# A nanobody against a Halobacteriales MIP18 family-like protein

The nanobody covered a mixed surface of helices and loops on its target, a MIP18 family-like domain-containing protein from Halobacteriales. That surface included a largely hydrophobic patch, an acidic and aromatic helix, and a tail ending in phenylalanine.

Target sequence: MNESLDETDVEEAIQNVTHPEIDATLYDLEMINSVSVENDDVEIDVAIPMMGIPPAVKQILRDRLATALEGLVDDPTIEFVQMSDQQRQRFFEMEEENWSGGLEGETSSDSSAPF

Starting nanobody: QLQLQESGPGLVKPSETLSLTCTVSGGPVLGLGVRAGWIRQPPGKGLEWIGHIKVWGGTNYEPSLENRVTISVDTSKNQFSLKLSSVTAADTAVYYCARYDEKENVLHRGQGTLVTVSS

The predicted pose of the binder on its target:
């Protein structure tokens, strides 16, 4: 029997969800703006640094959050919002420091290929 | 099969902005593990990395060009672009757009387009 769901329950369930390319959680990247629960309806506002990211990439984020919430929430609503300037700065700092899916050679004057 | 094609003016006046577009066909311009960007080869010199953009909007640029370069993407047109401001004769080069997929370890590069900076 599932008791009354609150924001803390949802936050605990998603706290370890990581970014697909950055070795950091969505919380560490300031990508979770808010979690709201009303009558077992869950809405999560996910802040992203650029609103024009491909729909397939947005879907990966939705899928990761939905998977973390299996058994707790059937159909969470995931809304994407634009990061503030401060959030964007933090995001790009973390991306640069914790990149796990990228190539070496970012900003290096010695690196010309492959990219 | 994925293909890249550069387009834009082949002649740019000094102090103006060089602007190129790369159109990607046969696959999406960006995705997870993908970098889209630009390299150039000045006459008689080796290849020079300009920079790239990633799917999350993050950019990395060659430090010597950083103050003059902008790389951007338009996913609805499946294109990405280069703007290099305040050009001089030193910016004359063959410009190539490129797309690297790190998961497949595959680089696709355009044929290149000569841009001459001249009065």
């Amino acid at each position: 029997m599932n008791e009354s769901l609150d924001e803390t329950d949802v936050e605990e369930a998603i706290q370890n969800v990581t970014h697909p390319e950055i070795d950091a959680t969505l919380y560490d990247l300031e990508m979770i703006n808010s979690v709201s629960v009303e009558n077992d309806d869950v809405e999560i506002d996910v802040a992203i640094p650029m609103m024009g990211i491909p729909p397939a990439v947005k879907q990966i984020l939705r899928d990761r959050l939905a998977t973390a919430l299996e058994g707790l929430v059937d159909d969470p609503t995931i809304e994407f919002v634009q990061m503030s300037d401060q959030q964007r700065q933090r995001f790009f700092e973390m991306e640069e420091e914790n990149w796990s899916g990228g190539l070496e050679g970012e900003t290096s004057s010695d690196s010309s290929a492959p990219f | 099969q994925l293909q890249l094609q550069e387009s834009g003016p082949g002649l740019v006046k000094p102090s103006e902005t060089l602007s190129l577009t790369c159109t990607v066909s046969g696959g999406p311009v960006l995705g997870l593990g993908v970098r889209a960007g630009w390299i150039r080869q000045p006459p008689g010199k080796g290849l020079e990395w300009i920079g790239h953009i990633k799917v999350w909007g993050g950019t990395n640029y060659e430090p010597s060009l950083e103050n003059r370069v902008t790389i951007s993407v338009d996913t609805s047109k499946n294109q990405f672009s280069l703007k290099l401001s305040s050009v001089t004769a030193a910016d004359t080069a063959v410009y190539y757009c490129a797309r690297y997929d790190e998961k497949e370890n595959v680089l696709h590069r355009g044929q290149g387009t000569l841009v001459t900076v001249s009065s």

All structures and outcomes here were computed, not measured in a laboratory. Numbering runs sequentially along each chain rather than following an antibody scheme.

Initially, binder Leu32 and Trp56 lay against the hydrophobic patch, while binder Arg35, His52, Tyr100 and others surrounded the target's terminal Phe115. Each variant was made from and compared with the baseline, the best design so far.

## Variant 1

Changing leucine 30 to tyrosine and alanine 36 to leucine was predicted to destabilize the complex. These CDR1 residues had only grazed target Pro54 and Phe115, respectively. The variant could not be placed reliably, so crowding by the larger side chains is only a possible explanation.

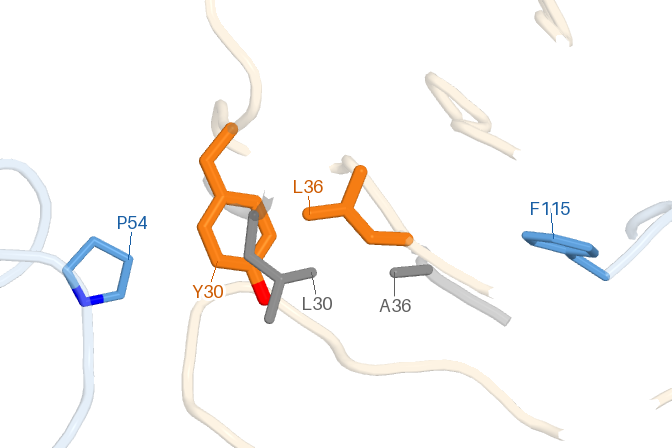
Leucine 30 to tyrosine and alanine 36 to leucine, with old side chains gray, new ones orange, and target Pro54 and Phe115 blue. Only one of the repeated predictions is pictured each time, with dashes for its possible hydrogen bonds; the description keeps to bonds found in a majority of the models.

## Variant 2

Valine 34 to histidine with valine 55 to methionine ranked worse. Val34 in CDR1 had made no lasting contact, while Val55 in CDR2 had rested against target Pro54. The new binding geometry was uncertain; a compact valine may fit that proline ring better than a longer chain.

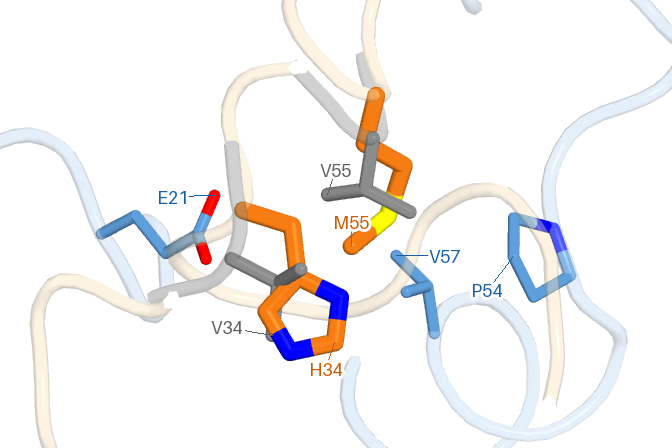
Valine 55 to methionine and valine 34 to histidine, with target Glu21, Pro54 and Val57.

## Variant 3

Arginine 35 to glutamate and tyrosine 100 to phenylalanine were together expected to reduce affinity. Arg35 in CDR1 had hydrogen-bonded to the backbone of target Phe115, and Tyr100 in CDR3 had contacted target Pro114 and Phe115. No dependable arrangement emerged. A negative charge plausibly suited this acidic target poorly, though losing the tyrosine hydroxyl may also have mattered.

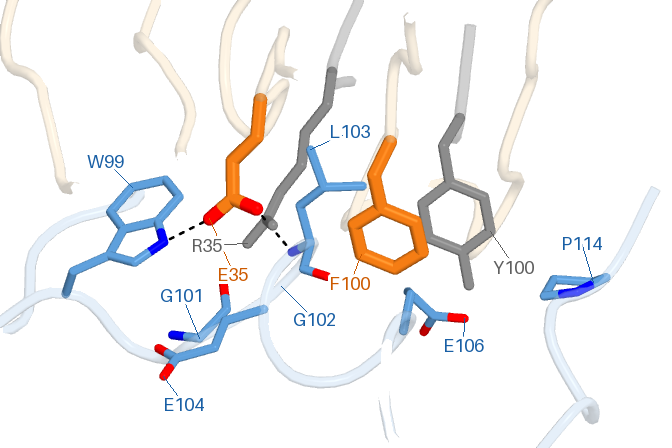
Arginine 35 to glutamate and tyrosine 100 to phenylalanine, with target Trp99, Glu104, Glu106 and Pro114.

## Variant 4

With valine 34 to leucine and alanine 98 to tyrosine, the design ranked about the same. Binder position 34 still had no steady partner, and Tyr98 in CDR3 met target Phe115 as alanine had. In the framework, Trp49 gained contact with target Pro114 while Ile39 lost Phe115, perhaps an even trade. Neither change was kept.

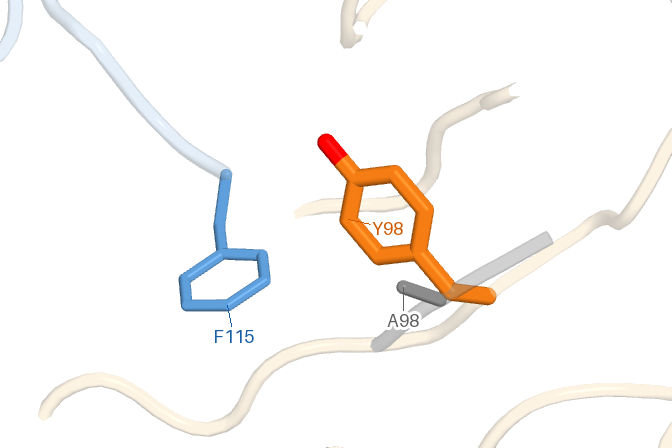
Alanine 98 to tyrosine, with target Phe115.

## Variant 5

Glycine 37 to phenylalanine plus histidine 52 to valine was inferior by the score. Gly37 in CDR1 had brushed target Phe115, and His52 in CDR2 had lain against it. The modelled complex was unreliable, but the pair may have crowded that ring on one side and withdrawn support on another.

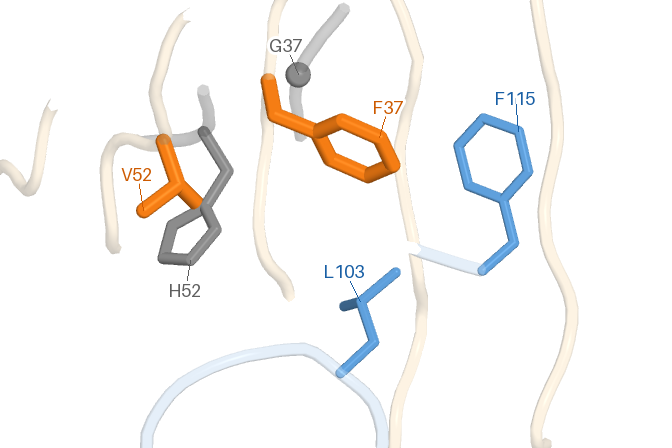
Glycine 37 to phenylalanine and histidine 52 to valine, with target Leu103 and Phe115.

## Variant 6

The variant carrying glycine 58 to lysine and glutamate 102 to leucine ranked worse. Gly58 in CDR2 had lightly touched target Phe92 and Glu95, and Glu102 in CDR3 had met target Gly101. Lysine near a glutamate looks attractive, but no trustworthy placement resulted, and the old contacts do not explain the loss.

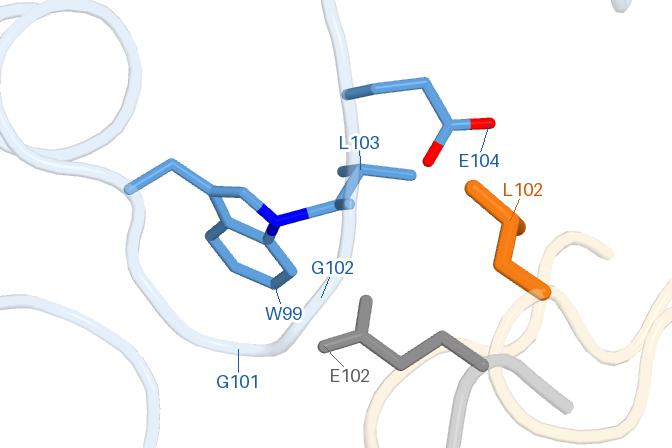
Glutamate 102 to leucine, with target Trp99, Gly101 and Leu103.

## Variant 7

Histidine 52 to asparagine and asparagine 60 to serine left predicted affinity about unchanged. In CDR2, Asn52 stayed against target Phe115 and added a hydrogen bond to its backbone, while Ser60 lost a faint contact with target Glu96. The extra bond brought no net advantage in this pairing, and the baseline stood.

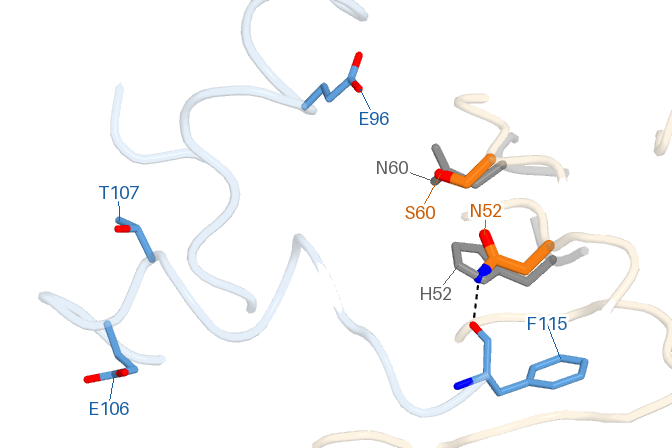
Histidine 52 to asparagine and asparagine 60 to serine, with target Glu96 and Phe115.

## Variant 8

Changing glycine 33 to asparagine and arginine 35 to isoleucine was predicted to destabilize the complex. Both CDR1 residues had formed hydrogen bonds: Gly33 through its backbone to target Glu21, and Arg35 to target Phe115. The variant's position was unresolved. Isoleucine lacks arginine's hydrogen-bond donors, and asparagine may have altered the loop's shape.

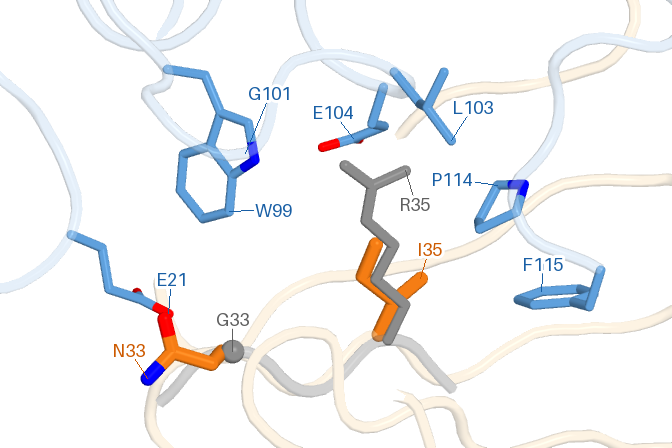
Arginine 35 to isoleucine and glycine 33 to asparagine, with target Glu21, Trp99 and Phe115.

## Variant 9

Tryptophan 56 to arginine with tyrosine 100 to valine was expected to reduce affinity. Trp56 in CDR2 had nestled among target His19, Pro49, Ile53, Val57, Phe91 and their neighbours, hydrogen-bonding to Glu21. No convincing complex was obtained. Arginine probably suited this largely nonpolar pocket poorly, and valine may have covered less of the target's tail.

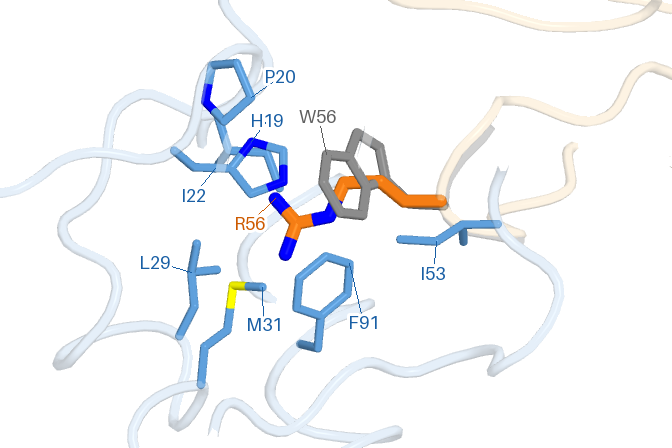
Tryptophan 56 to arginine, laid onto the earlier design's pose, with target His19, Ile53 and Phe91.

## Variant 10

Glycine 37 to leucine and lysine 54 to isoleucine gave a design inferior by the score. Lys54 in CDR2 had formed a salt bridge with target Glu95 and leaned on target Trp99. Isoleucine cannot make that bridge, and leucine may have crowded target Phe115, although the new geometry remained doubtful.

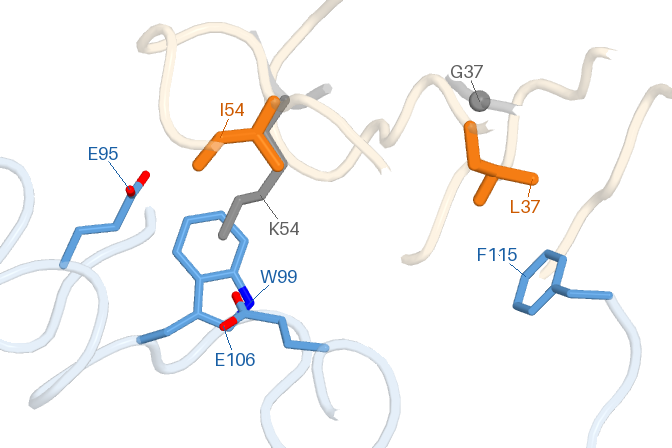
Lysine 54 to isoleucine and glycine 37 to leucine, with target Glu95, Trp99 and Phe115.

## Variant 11

Leucine 32 to asparagine, paired with glycine 58 to isoleucine, ranked worse. Leu32 in CDR1 had covered target Pro20, Glu21, Val57 and Ile60. The variant lacked a reliable placement. A polar amide would probably match that mostly hydrophobic surface less well, and branched isoleucine may have fitted awkwardly beside target Phe92.

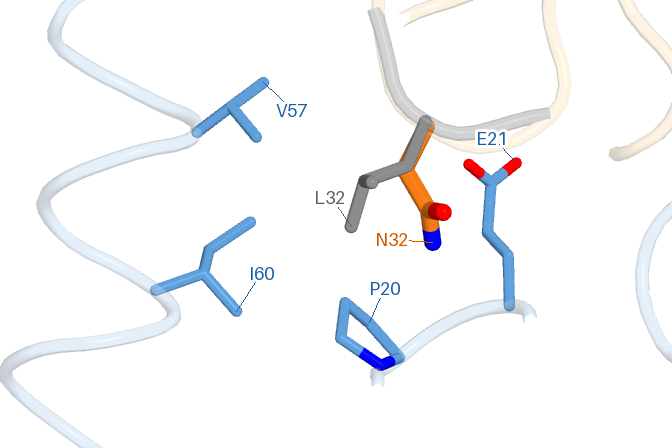
Leucine 32 to asparagine, laid onto the earlier design's pose, with target Pro20, Glu21, Val57 and Ile60.

## Variant 12

Together, leucine 32 to arginine and glutamate 102 to tryptophan were predicted to destabilize the complex. One put a charge where leucine had met target Val57 and Ile60; the other added bulk near target Gly101. With the binding mode unsettled, either could have been responsible.

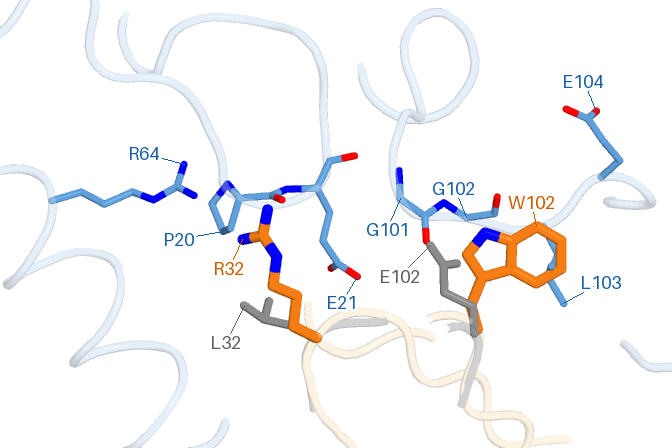
Glutamate 102 to tryptophan and leucine 32 to arginine, laid onto the earlier design's pose, with target Pro20, Arg64 and Gly101.

## Variant 13

Tryptophan 56 to leucine and tyrosine 61 to leucine were expected to reduce affinity. Tyr61 in CDR2 had no stable target contact, so suspicion falls on position 56, where leucine offers less surface and no side-chain hydrogen bond to target Glu21. The structure was uncertain, however, and a contribution from position 61 cannot be excluded.

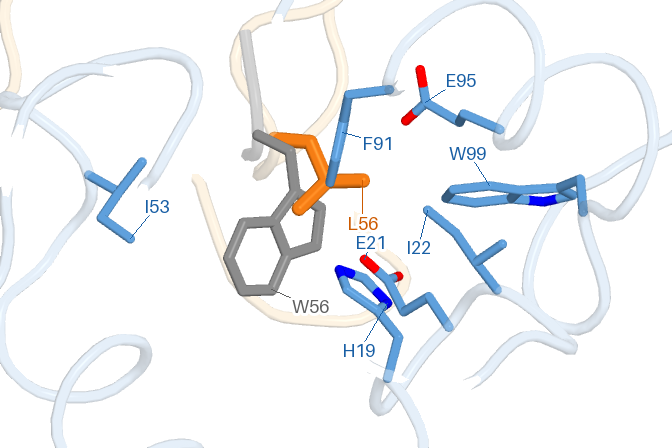
Tryptophan 56 to leucine, laid onto the earlier design's pose, with target His19, Glu21, Ile53 and Phe91.

## Variant 14

Arginine 35 to glutamine with valine 55 to leucine was inferior by the score. Glutamine is shorter than the arginine that had reached target Phe115, and uncharged, while leucine added bulk beside target Pro54. No clear binding mode emerged, but polarity alone may be insufficient at binder position 35.

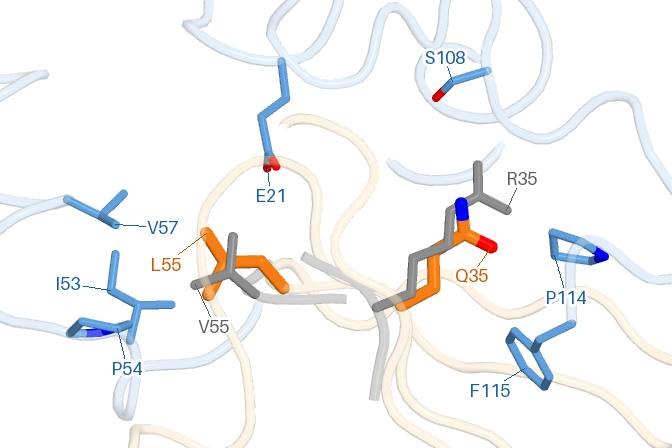
Arginine 35 to glutamine and valine 55 to leucine, with target Pro54, Val57 and Phe115.

## Variant 15

Changing asparagine 60 to lysine and glutamate 102 to lysine was predicted to stabilize the complex. Where binder Glu102 had met target Gly101, Lys102 lay along target Trp99 and Leu103 and formed a salt bridge with Glu106. Binder Lys60 only skimmed target Glu96 and Ser111. Elsewhere, binder Arg35, Trp56 and Lys103 gained contacts with target Trp99, Ile48 and Gly102, respectively.

Lysine's hydrocarbon stem and positive tip plausibly suited this aromatic, acidic stretch, though neither change was tested alone. Both entered the new baseline.

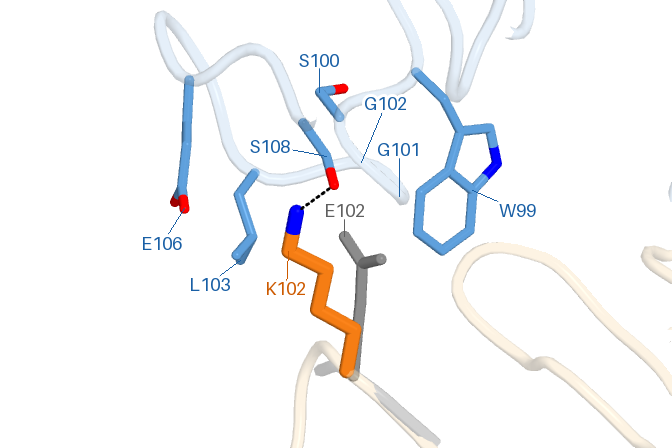
Glutamate 102 to lysine, with target Trp99, Leu103 and Glu106.

## Variant 16

Glycine 58 to aspartate with lysine 102 to arginine ranked far worse. Aspartate brought negative charge near target Glu95, suggesting repulsion. Arginine kept the positive charge, but its broader tip may not have reproduced lysine's fit against target Trp99, Leu103 and Glu106. The variant could not be positioned with confidence.

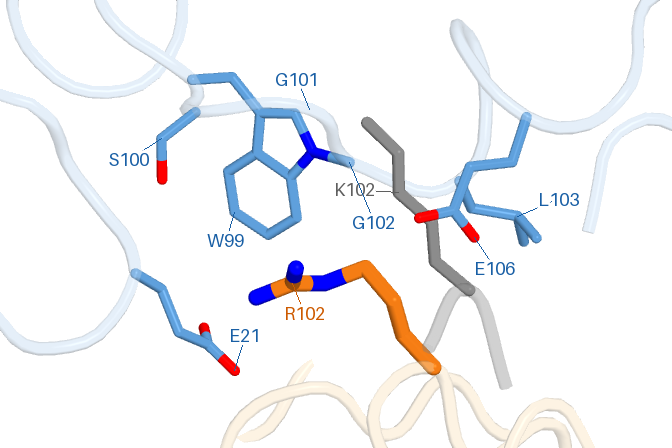
Lysine 102 to arginine, with target Trp99, Leu103 and Glu106.

## Variant 17

Glycine 58 to histidine and lysine 103 to arginine left the design about level by the score. Binder His58 turned glycine's slight touch into packing against target Phe92 and Glu95, with a hydrogen bond to the latter. In CDR3, Arg103 met target Gly101 instead of Gly102. The richer contacts gave no net benefit, and the pair was set aside.

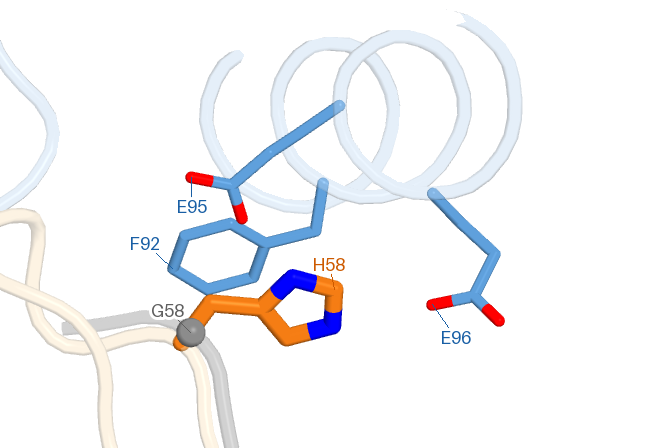
Glycine 58 to histidine, with target Phe92, Glu95 and Glu96.

## Variant 18

Lysine 54 to threonine with glycine 58 to histidine ranked far better. In the baseline, binder Lys54 had rested against target Glu95 and Trp99 without its original salt bridge. Thr54 and His58 now both hydrogen-bonded to Glu95, and His58 again met target Phe92.

Binder Arg35 gained a salt bridge with target Glu96, while target Trp99 gained packing from binder Tyr100 and a backbone hydrogen bond from binder Lys102. In exchange, binder Trp56 lost target Ile48 and Leu61, and framework Thr75 lost its hydrogen bond to target Gly52.

Since His58 had brought no net gain in variant 17, the shorter threonine may have helped CDR2 settle against the helix, alone or in cooperation with histidine. Both changes were carried forward.

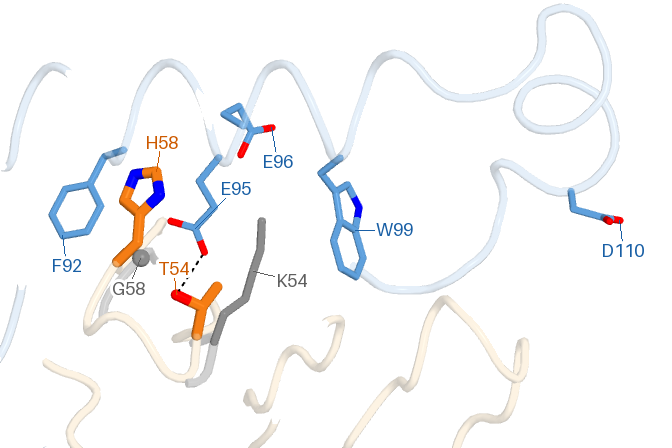
Glycine 58 to histidine and lysine 54 to threonine, with target Phe92, Glu95, Glu96 and Trp99.

## Variant 19

Glycine 57 to proline and lysine 60 to asparagine were expected to reduce affinity greatly. Binder Lys60 had by now formed a salt bridge with target Glu96, which neutral asparagine cannot preserve. Gly57 had lain just within reach of target Met50, Arg88 and Phe92, and proline may have distorted CDR2 next to Trp56. No reliable structure was available to separate these explanations.

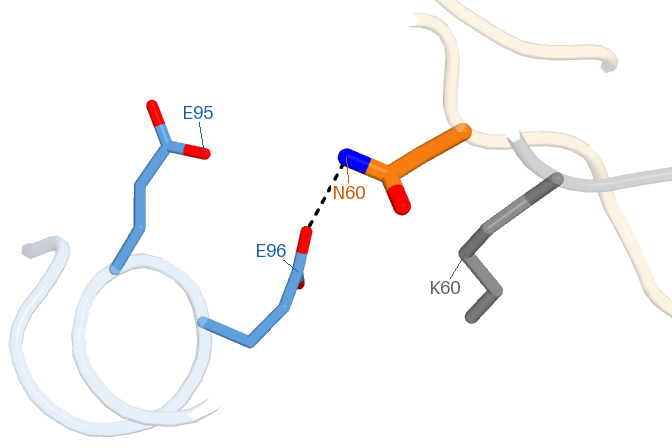
Lysine 60 to asparagine, with target Glu95 and Glu96.

## The final design and what the target wants

Variant 18 was the best overall and ranked far better than the start, with a confidently predicted interface. It carried lysine 54 to threonine, glycine 58 to histidine, asparagine 60 to lysine and glutamate 102 to lysine.

Final nanobody: QLQLQESGPGLVKPSETLSLTCTVSGGPVLGLGVRAGWIRQPPGKGLEWIGHITVWGHTKYEPSLENRVTISVDTSKNQFSLKLSSVTAADTAVYYCARYDKKENVLHRGQGTLVTVSS

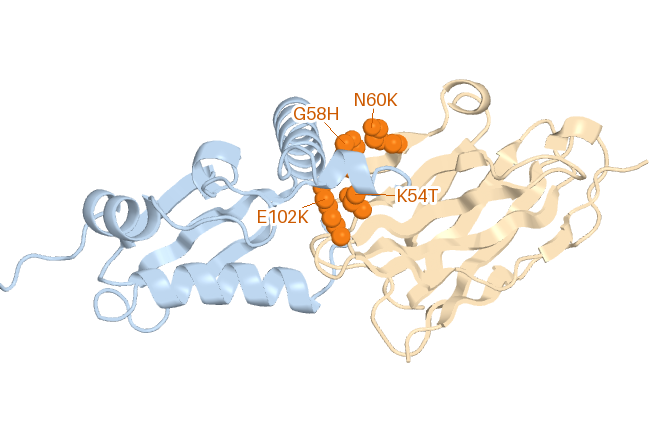
The final complex, with the target pale blue, the binder pale orange, and side chains that differ from the start as orange spheres.

The predictions favor a hydrophobic anchor of binder Leu32, Val55 and Trp56 against the patch around target Pro20, Pro54 and Val57, with binder Gly33 and Trp56 hydrogen-bonding to target Glu21. They also favor enclosing target Phe115 with binder Arg35 and the rings of Trp49, His52 and Tyr100, although asparagine at 52 and tyrosine at 98 were tolerated.

Along the acidic helix, they favor hydrogen-bonding side chains at binder positions 54 and 58 for target Glu95, positive charges at 35 and 60 for target Glu96, and lysine at 102 beside target Trp99.

They disfavor variants that replaced binder Leu32, Arg35 or Trp56, enlarged Gly37 or Val55, or introduced proline at 57 or aspartate at 58. Because every variant combined two changes, these preferences for individual positions remain inferences.